# Notebook: a helical minibinder against an ABM domain-containing protein

The target was an ABM domain-containing protein from Actinomycetota, and the binder was an 89-residue minibinder. The site posed a mixed chemical problem: charged and polar side chains crowded around a few small greasy patches, so a binder had to answer the charges without wasting the little hydrophobic surface on offer. Structures and binding effects alike were calculated here; nothing was measured at the bench.

Target sequence: MMATQVVRHFSSAVDPSDVDRVRRLFLEDVRPAFAGLPGCLGIELLINVTSNAGGLVDGMAMSRWESREAMDDALASRGVQEALVRITQFLRQEPVTRTFEVTA

Starting binder sequence: NNEIVTLEQAEKIFAEARKYFKRPAEKRKEAIESGDRRLEKKYKELLVQGEAMIEFLREKVEAGTMTLDELEELGNRYLRQFPYDARNN

Here is the predicted structure of the unmutated complex.
Amino acid sequence: MMATQVVRHFSSAVDPSDVDRVRRLFLEDVRPAFAGLPGCLGIELLINVTSNAGGLVDGMAMSRWESREAMDDALASRGVQEALVRITQFLRQEPVTRTFEVTA
Amino acid sequence: NNEIVTLEQAEKIFAEARKYFKRPAEKRKEAIESGDRRLEKKYKELLVQGEAMIEFLREKVEAGTMTLDELEELGNRYLRQFPYDARNN
Repeated sequence: MMATQVVRHFSSAVDPSDVDRVRRLFLEDVRPAFAGLPGCLGIELLINVTSNAGGLVDGMAMSRWESREAMDDALASRGVQEALVRITQFLRQEPVTRTFEVTA
Repeated sequence: NNEIVTLEQAEKIFAEARKYFKRPAEKRKEAIESGDRRLEKKYKELLVQGEAMIEFLREKVEAGTMTLDELEELGNRYLRQFPYDARNN
């Protein structure tokens, strides 16, 4: 019996001058930390191209998992948290996180 | 100001910051005792996040690139992410 897949959204905003550095950290640190973990189906960095009011650039890290258990284990791991802490230094808003079950 | 923080100064700041881990650690122990695996992992995530932040900051202090103002700014930003009254201790 297959577990239900989940998708996690991690949303925040950064100064425009930090976008390239954040993108580089994502590619060099975050994606590799996630790609090696059990049950990780991928992670992408998304940037809002329709509205970025207030002088900040809105973005989201979106990850997909084979199960909620796999996601919870990954988020509780040192490797993932070490990668994420480097990104956290650039966040100008308290992150908003949501987790969704894939039902269709 | 822009004065580079010493490791000795930073370790005192980290010791104060670690006091905020006490309540999440107690909550994790309670979750283990009650068999609530999901809640246990929630608190484990918070504790691992806290230790990762301290280690990241220690590395920057050891590299000689962190000012006291920067350490305070990052520390405060991190503490605002704690979900409980730990931020008020």

On the target, the site ran along helices carrying Arg68, Asp72, Asp73, Leu75, Ala76, Arg78, Gln81, Glu82, Val85, Arg86 and Gln89, then into a loop around Leu91 to Pro95. The binder met it with two helices. On helix 2, Lys41 paired with target Asp73, Lys44 and Glu45 covered Ala76, Val48, Gln49 and Ala52 lay along the stretch near Gln81, and Phe56 reached Val85, Arg86 and Gln89. On helix 3, Leu74 and Arg77 met Gln89.

Each variant below was compared with the template, meaning the best design up to that point.

## 1. Lys44 to Leu

The Lys44 to Leu variant looks, by prediction, like a much worse binder than the template, which stayed unchanged. Lys44 sat on binder helix 2, with its side chain against target Ala76. Leucine is greasy and might have seemed suited to an alanine, but it gives up the positive charge on a strongly charged surface. The variant could not be placed reliably on the target, so no new contacts explain the drop.

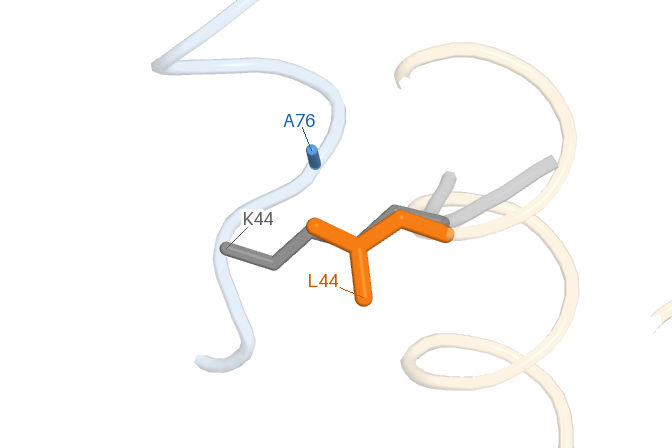
Close-up of Lys44 to Leu laid onto the earlier design's pose, with the old side chain gray, the new one orange and target residue Ala76 blue. Only one of the repeated predictions is pictured each time, with dashes for its possible hydrogen bonds; the text follows the consensus of the predictions, so the two can differ.

## 2. Lys41 to Gln

What Lys41 to Gln produces, where the target is concerned, is much weaker predicted binding, and the template was kept. Lys41, on helix 2, had touched target Asp72 and formed a salt bridge with Asp73. Glutamine still touched Asp72 and hydrogen-bonded to its backbone, but the salt bridge was gone. The likely reason is that a neutral side chain answers an acidic pair less well than a positive one. Contacts from Arg38 to Arg68 and from Leu74 to Gln89 also disappeared, while Gln49 gained a hydrogen bond to Gln81.

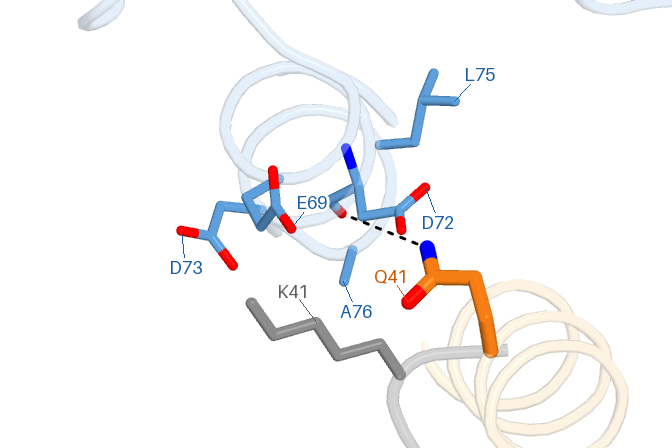
Close-up of Lys41 to Gln with target residues Glu69, Asp72, Asp73, Leu75 and Ala76.

## 3. Glu45 to Asp

In silico, Glu45 to Asp should lower affinity for the target by a wide margin, so the template did not change. Glu45, on helix 2, had lain against target Leu75 and Ala76. Aspartate keeps the negative charge but is one carbon shorter, and may not have covered those two residues as well. That is only a guess, since the model offered no dependable placement for this variant.

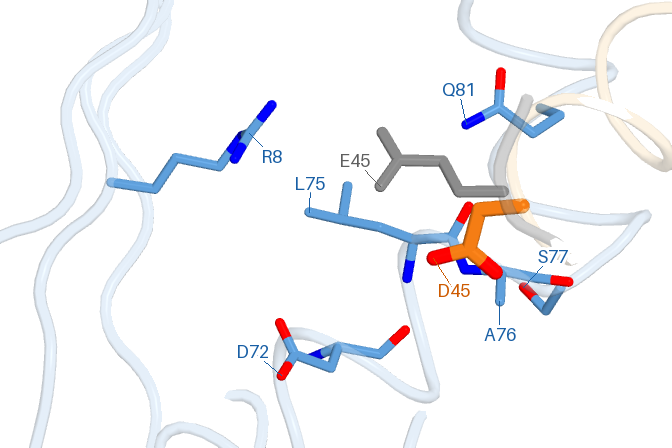
Close-up of Glu45 to Asp laid onto the earlier design's pose, with target residues Arg8, Asp72, Leu75, Ala76, Ser77 and Gln81.

## 4. Glu59 to Pro

The way I see it, Glu59 to Pro is a large predicted loss for binding, and the template stood. Glu59 sat further along helix 2 and made only a glancing contact with target Arg86, so losing that contact seems too small a change to account for the result. Proline fits poorly inside a helix, and damage to the helix that carries most of the interface is the likelier cause. No trustworthy bound arrangement emerged to test this.

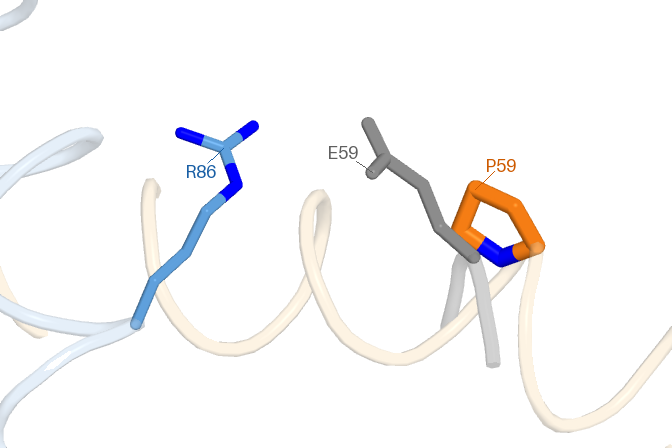
Close-up of Glu59 to Pro laid onto the earlier design's pose, with target residue Arg86.

## 5. Glu55 to Tyr

The Glu55 to Tyr variant looks like a far worse binder than the template in the predictions, and it was not carried forward. Glu55, on helix 2, had only grazed target Arg78. Tyrosine replaced a negative charge with a bulky aromatic ring, removing a possible partner for that arginine. Whether charge or bulk mattered more cannot be told, because the variant had no reliable modelled pose.

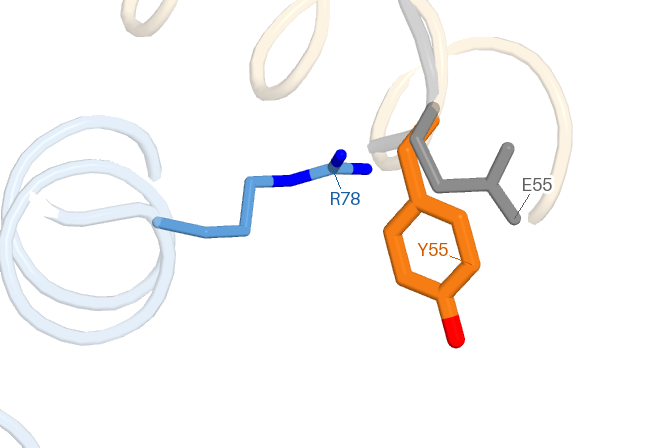
Close-up of Glu55 to Tyr laid onto the earlier design's pose, with target residue Arg78.

## 6. Arg37 to Lys

What Arg37 to Lys produces, where the target is concerned, is essentially unaltered predicted binding; the template remained in place. Arg37 lay at the edge of the interface on helix 2, just reaching target Glu69. Lysine kept the positive charge but held no lasting contact with the target. Neighboring Arg38 gained a salt bridge with Asp72. The small stake of residue 37 in the interface probably explains why so little changed.

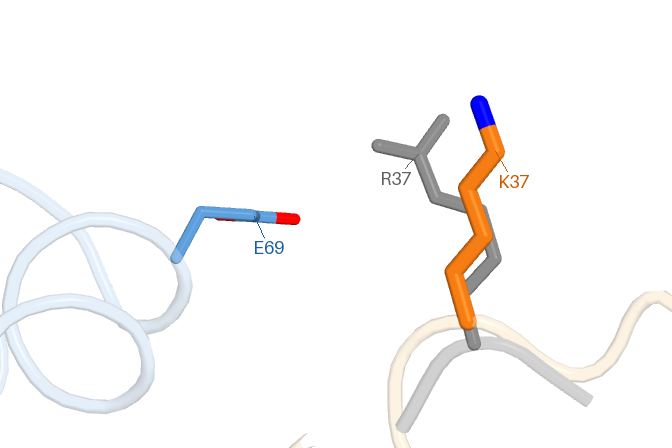
Close-up of Arg37 to Lys with target residue Glu69.

## 7. Ala52 to Val

In silico, Ala52 to Val should raise affinity for the target, and this variant became the new template. Ala52 sat mid-interface on helix 2, against target Gln81 and Glu82. Valine kept both contacts and added one with Val85. The inference is simple: a somewhat larger hydrophobic side chain covered a greasy target residue that alanine had left untouched.

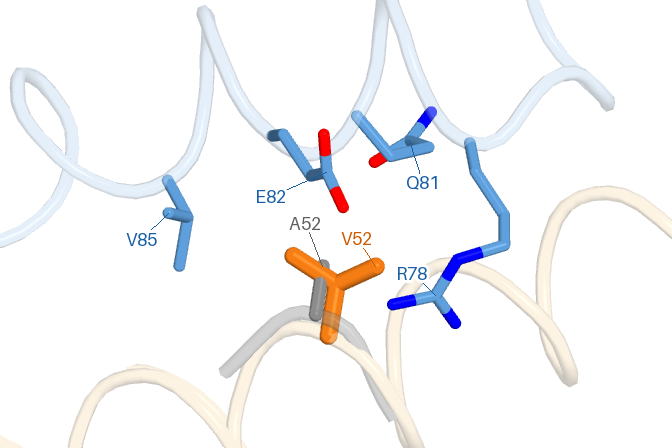
Close-up of Ala52 to Val with target residues Arg78, Gln81, Glu82 and Val85.

## 8. Val48 to Tyr

The way I see it, Val48 to Tyr is a large predicted loss for binding, and the template with Val52 was retained. Val48, one helical turn before residue 52, had rested against target Arg78 and Gln81. Tyrosine is much larger, and probably could not be accommodated where the compact valine had been. The model found no convincing placement, so the contacts themselves cannot confirm that.

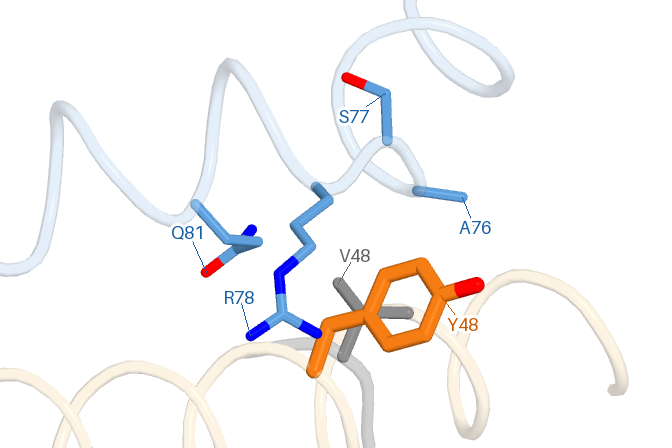
Close-up of Val48 to Tyr with target residues Ala76, Ser77, Arg78 and Gln81.

## 9. Tyr78 to Phe

The Tyr78 to Phe variant looks like a better binder than the template, as predicted, and it was carried forward together with Val52. Tyr78, on helix 3, had touched target Val85 and Thr88 and hydrogen-bonded to the backbone of Val85. Phenylalanine lost that bond but kept both contacts and added Gln89. A ring without a polar hydroxyl may simply suit this partly greasy spot better. Nearby, Arg77 reached Leu91, Gln81 reached Thr88, and Arg87 formed a salt bridge with Glu94, so the gain may not belong to the ring alone.

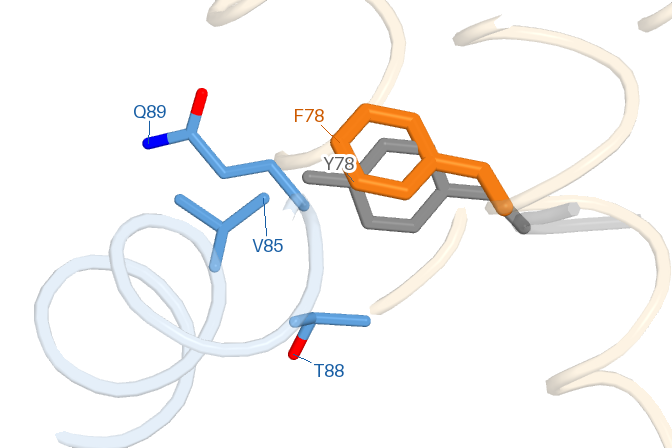
Close-up of Tyr78 to Phe with target residues Val85, Thr88 and Gln89.

## 10. Val52 to Phe

What Val52 to Phe produces, where the target is concerned, is much weaker predicted binding, and Val52 stayed in the template. Valine had touched target Gln81, Glu82 and Val85. Phenylalanine kept the first two and gained Arg78, but lost Val85. Its greater bulk probably fit this position poorly. Glu55 also lost its salt bridge with Arg78, and Lys41 its contact with Ala76.

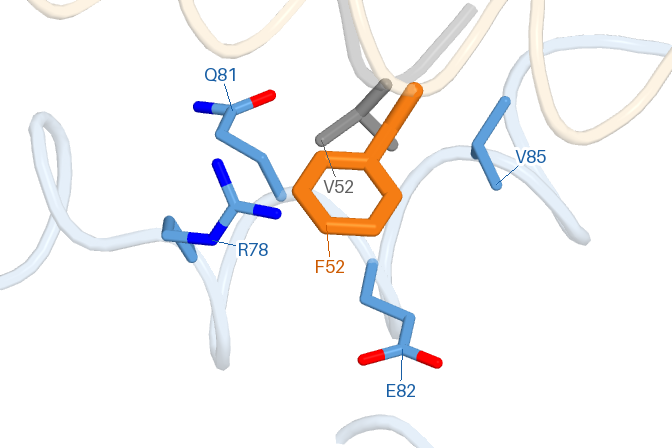
Close-up of Val52 to Phe with target residues Arg78, Gln81, Glu82 and Val85.

## 11. Arg38 to Tyr

In silico, Arg38 to Tyr should not alter affinity for the target to any real degree; the template was kept. Arg38, near the start of the helix 2 interface, lay against target Arg68 despite their matching positive charges. Tyrosine kept the contact and removed the repulsion. That relief may have been offset by other small changes, such as the lost contact between binder Gln81 and target Thr88, but the contacts do not settle it.

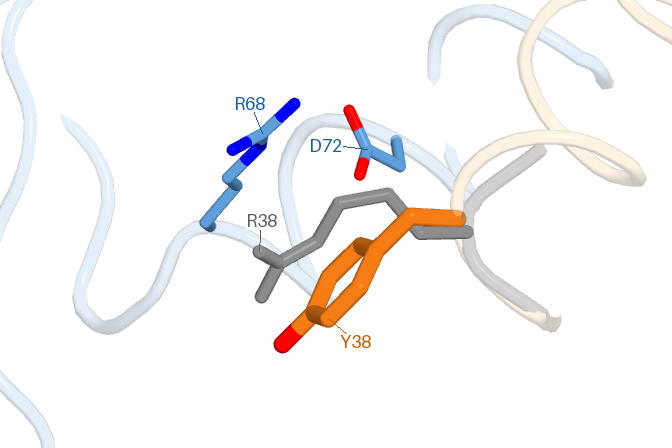
Close-up of Arg38 to Tyr with target residues Arg68 and Asp72.

## 12. Val52 to Leu

The way I see it, Val52 to Leu is a predicted loss for binding, again a large one, and the template kept its valine. Leucine is only one carbon larger, yet the contact pattern matched that of phenylalanine: Gln81 and Glu82 were retained, Arg78 was gained and Val85 was lost. The shared loss of Val85 suggests that this contact matters more than the one with Arg78.

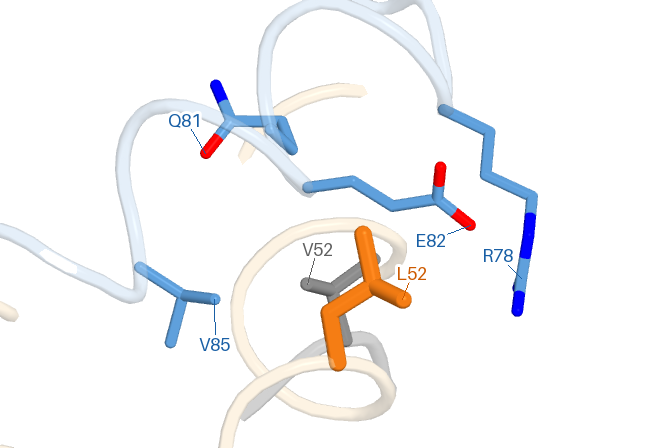
Close-up of Val52 to Leu with target residues Arg78, Gln81, Glu82 and Val85.

## 13. Arg80 to Ala

The Arg80 to Ala variant looks like neither a better nor a worse binder than the template in the predictions, so nothing was carried forward. Arg80, on helix 3, had only skimmed target Glu94 and Pro95, and alanine still brushed Glu94. With so little contact at stake, a neutral result is reasonable. The salt bridge from Arg87 to Glu94 and the contact from Lys41 to Ala76 vanished too, which hints that neither is decisive.

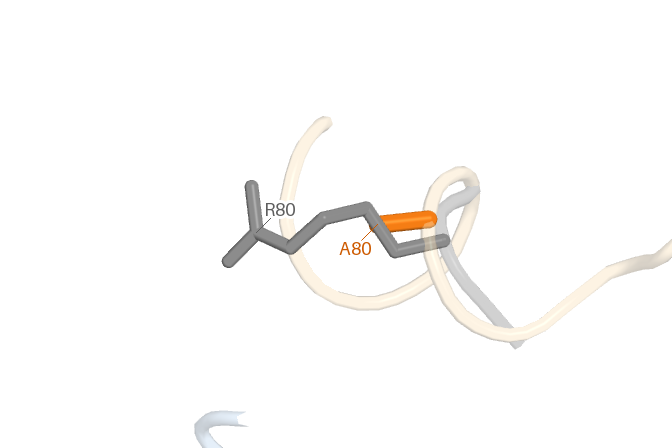
Close-up of Arg80 to Ala, where no target residue is close enough to be drawn.

## 14. Gln49 to Leu

What Gln49 to Leu produces, where the target is concerned, is much weaker predicted binding; the template held. Gln49, on helix 2, lay against target Gln81, and leucine kept that contact. What changed was its character: a polar side chain facing a polar glutamine became a greasy one, which is the probable cost. Lys41 and Glu45 also lost their contacts with Ala76, so part of the drop may lie there.

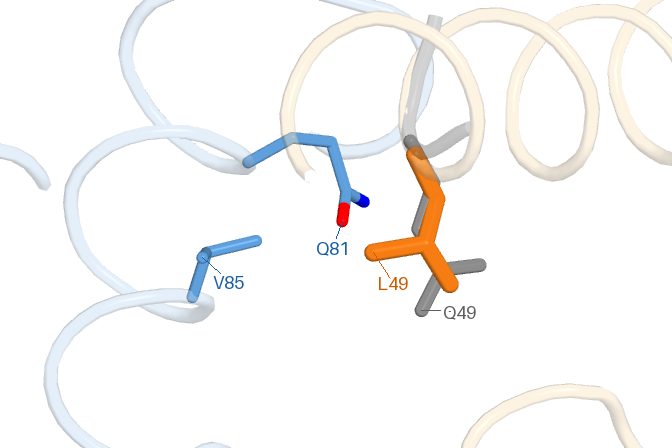
Close-up of Gln49 to Leu with target residues Gln81 and Val85.

## 15. Gln81 to Tyr

In silico, Gln81 to Tyr should not alter affinity for the target appreciably, and the template was unchanged. This is the binder's Gln81, on helix 3, which had touched target Thr88, Leu91 and Pro95. Tyrosine kept all three, added Glu94 and hydrogen-bonded to the backbone of Leu91. More contacts brought no predicted gain, and the contacts do not show why.

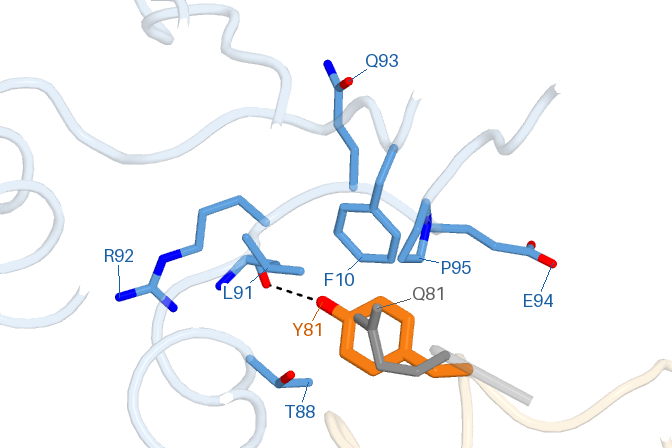
Close-up of Gln81 to Tyr with target residues Phe10, Thr88, Leu91, Arg92, Gln93, Glu94 and Pro95.

## 16. Val52 to Ala

The way I see it, Val52 to Ala is a large predicted loss for binding, and valine stayed. This restored the original residue, now beside Phe78. Alanine touched target Gln81 and Glu82 but not Val85, most likely because it is too small. Lys41 picked up a salt bridge with Glu69, while Glu55 lost its own with Arg78.

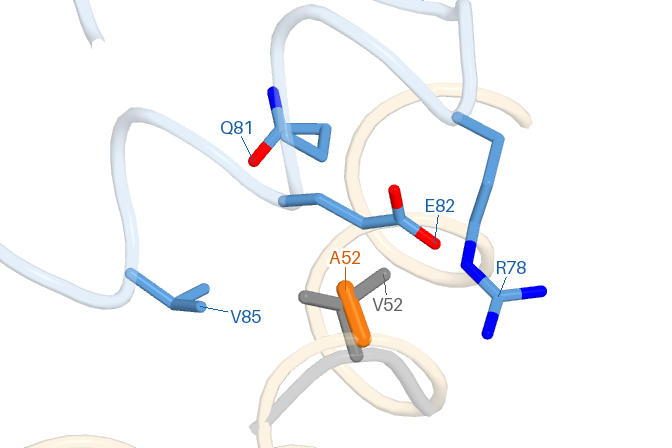
Close-up of Val52 to Ala with target residues Arg78, Gln81, Glu82 and Val85.

## 17. Glu55 to Lys

The Glu55 to Lys variant looks like neither a better nor a worse binder than the template, going by the predictions, and it was set aside. In this template Glu55 formed a salt bridge with target Arg78 but sat near the like-charged Glu82. Lysine reversed the arrangement, pairing with Glu82 and giving up Arg78. One attraction probably stood in for the other.

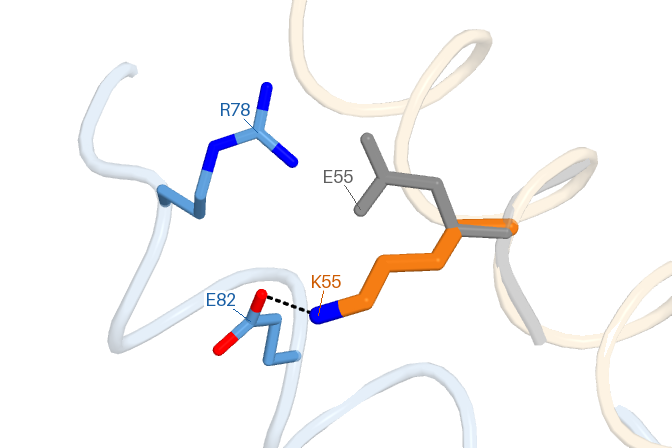
Close-up of Glu55 to Lys with target residues Arg78 and Glu82.

## 18. Phe56 to Leu

What Phe56 to Leu produces, where the target is concerned, is much weaker predicted binding, so phenylalanine remained. Phe56, on helix 2, had spanned target Val85, Arg86 and Gln89; leucine kept only Val85. The smaller, non-aromatic side chain probably covered too little surface. Met53 gained a contact with Val85, but Phe78 lost its own there, and Arg77 let go of Leu91.

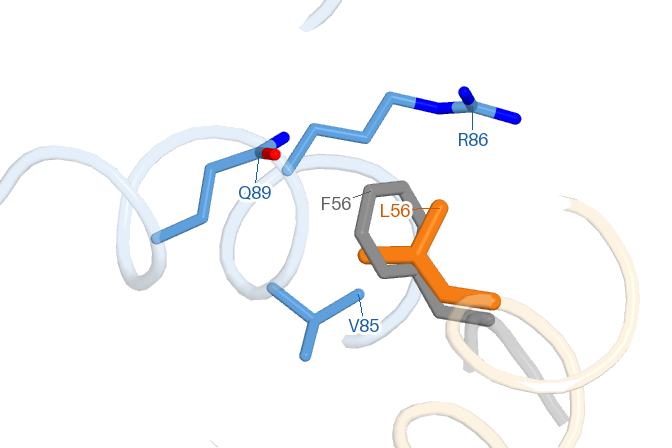
Close-up of Phe56 to Leu with target residues Val85, Arg86 and Gln89.

## The final design

The overall best was the template carrying Ala52 to Val and Tyr78 to Phe. It was predicted to bind far better than the starting design, with a confidently modelled interface.

Final binder sequence: NNEIVTLEQAEKIFAEARKYFKRPAEKRKEAIESGDRRLEKKYKELLVQGEVMIEFLREKVEAGTMTLDELEELGNRFLRQFPYDARNN

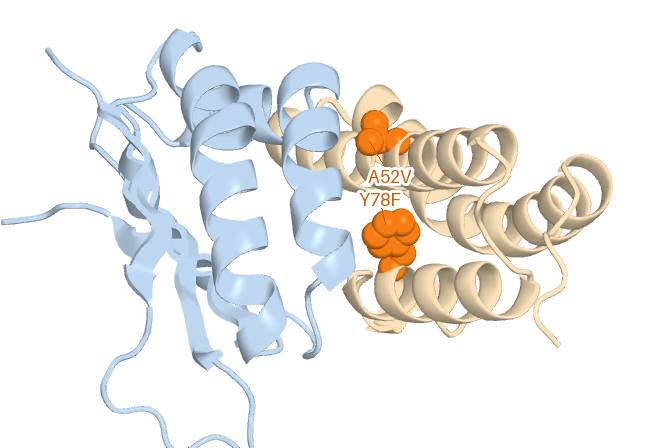
The whole final complex, with the target pale blue, the binder pale orange and the side chains that differ from the start shown as orange spheres.

## What this target wants from a binder

The predictions favor a compact hydrophobic center flanked by well-matched polar and charged groups. Position 52 gave the clearest lesson: valine was preferred over alanine, leucine and phenylalanine, and it alone touched target Val85. Position 56 favored a phenylalanine broad enough to span Val85, Arg86 and Gln89, and position 78 favored phenylalanine over tyrosine, though neighboring contacts shifted as well. At position 48, valine was favored over bulky tyrosine.

Around that center, the predictions favor a positive charge at position 41, facing Asp72 and Asp73, and a polar glutamine at 49, facing Gln81. They also favor keeping Lys44 and Glu45, though the reasons there are less certain because the variants had no reliable pose. Position 55 tolerated either charge, each with an opposite partner on the target, whereas tyrosine tested poorly there in the earlier template.

Positions 37, 38, 80 and 81 appeared forgiving to the single changes tried. The predictions advise against proline at 59 within helix 2, against extra bulk at 48 and 52, and against trading polar or charged side chains for greasy ones at 44 and 49. They also warn against judging a design by its number of contacts: tyrosine at 81 added contacts without a predicted benefit, while phenylalanine at 78 gave up a hydrogen bond in a variant predicted to improve.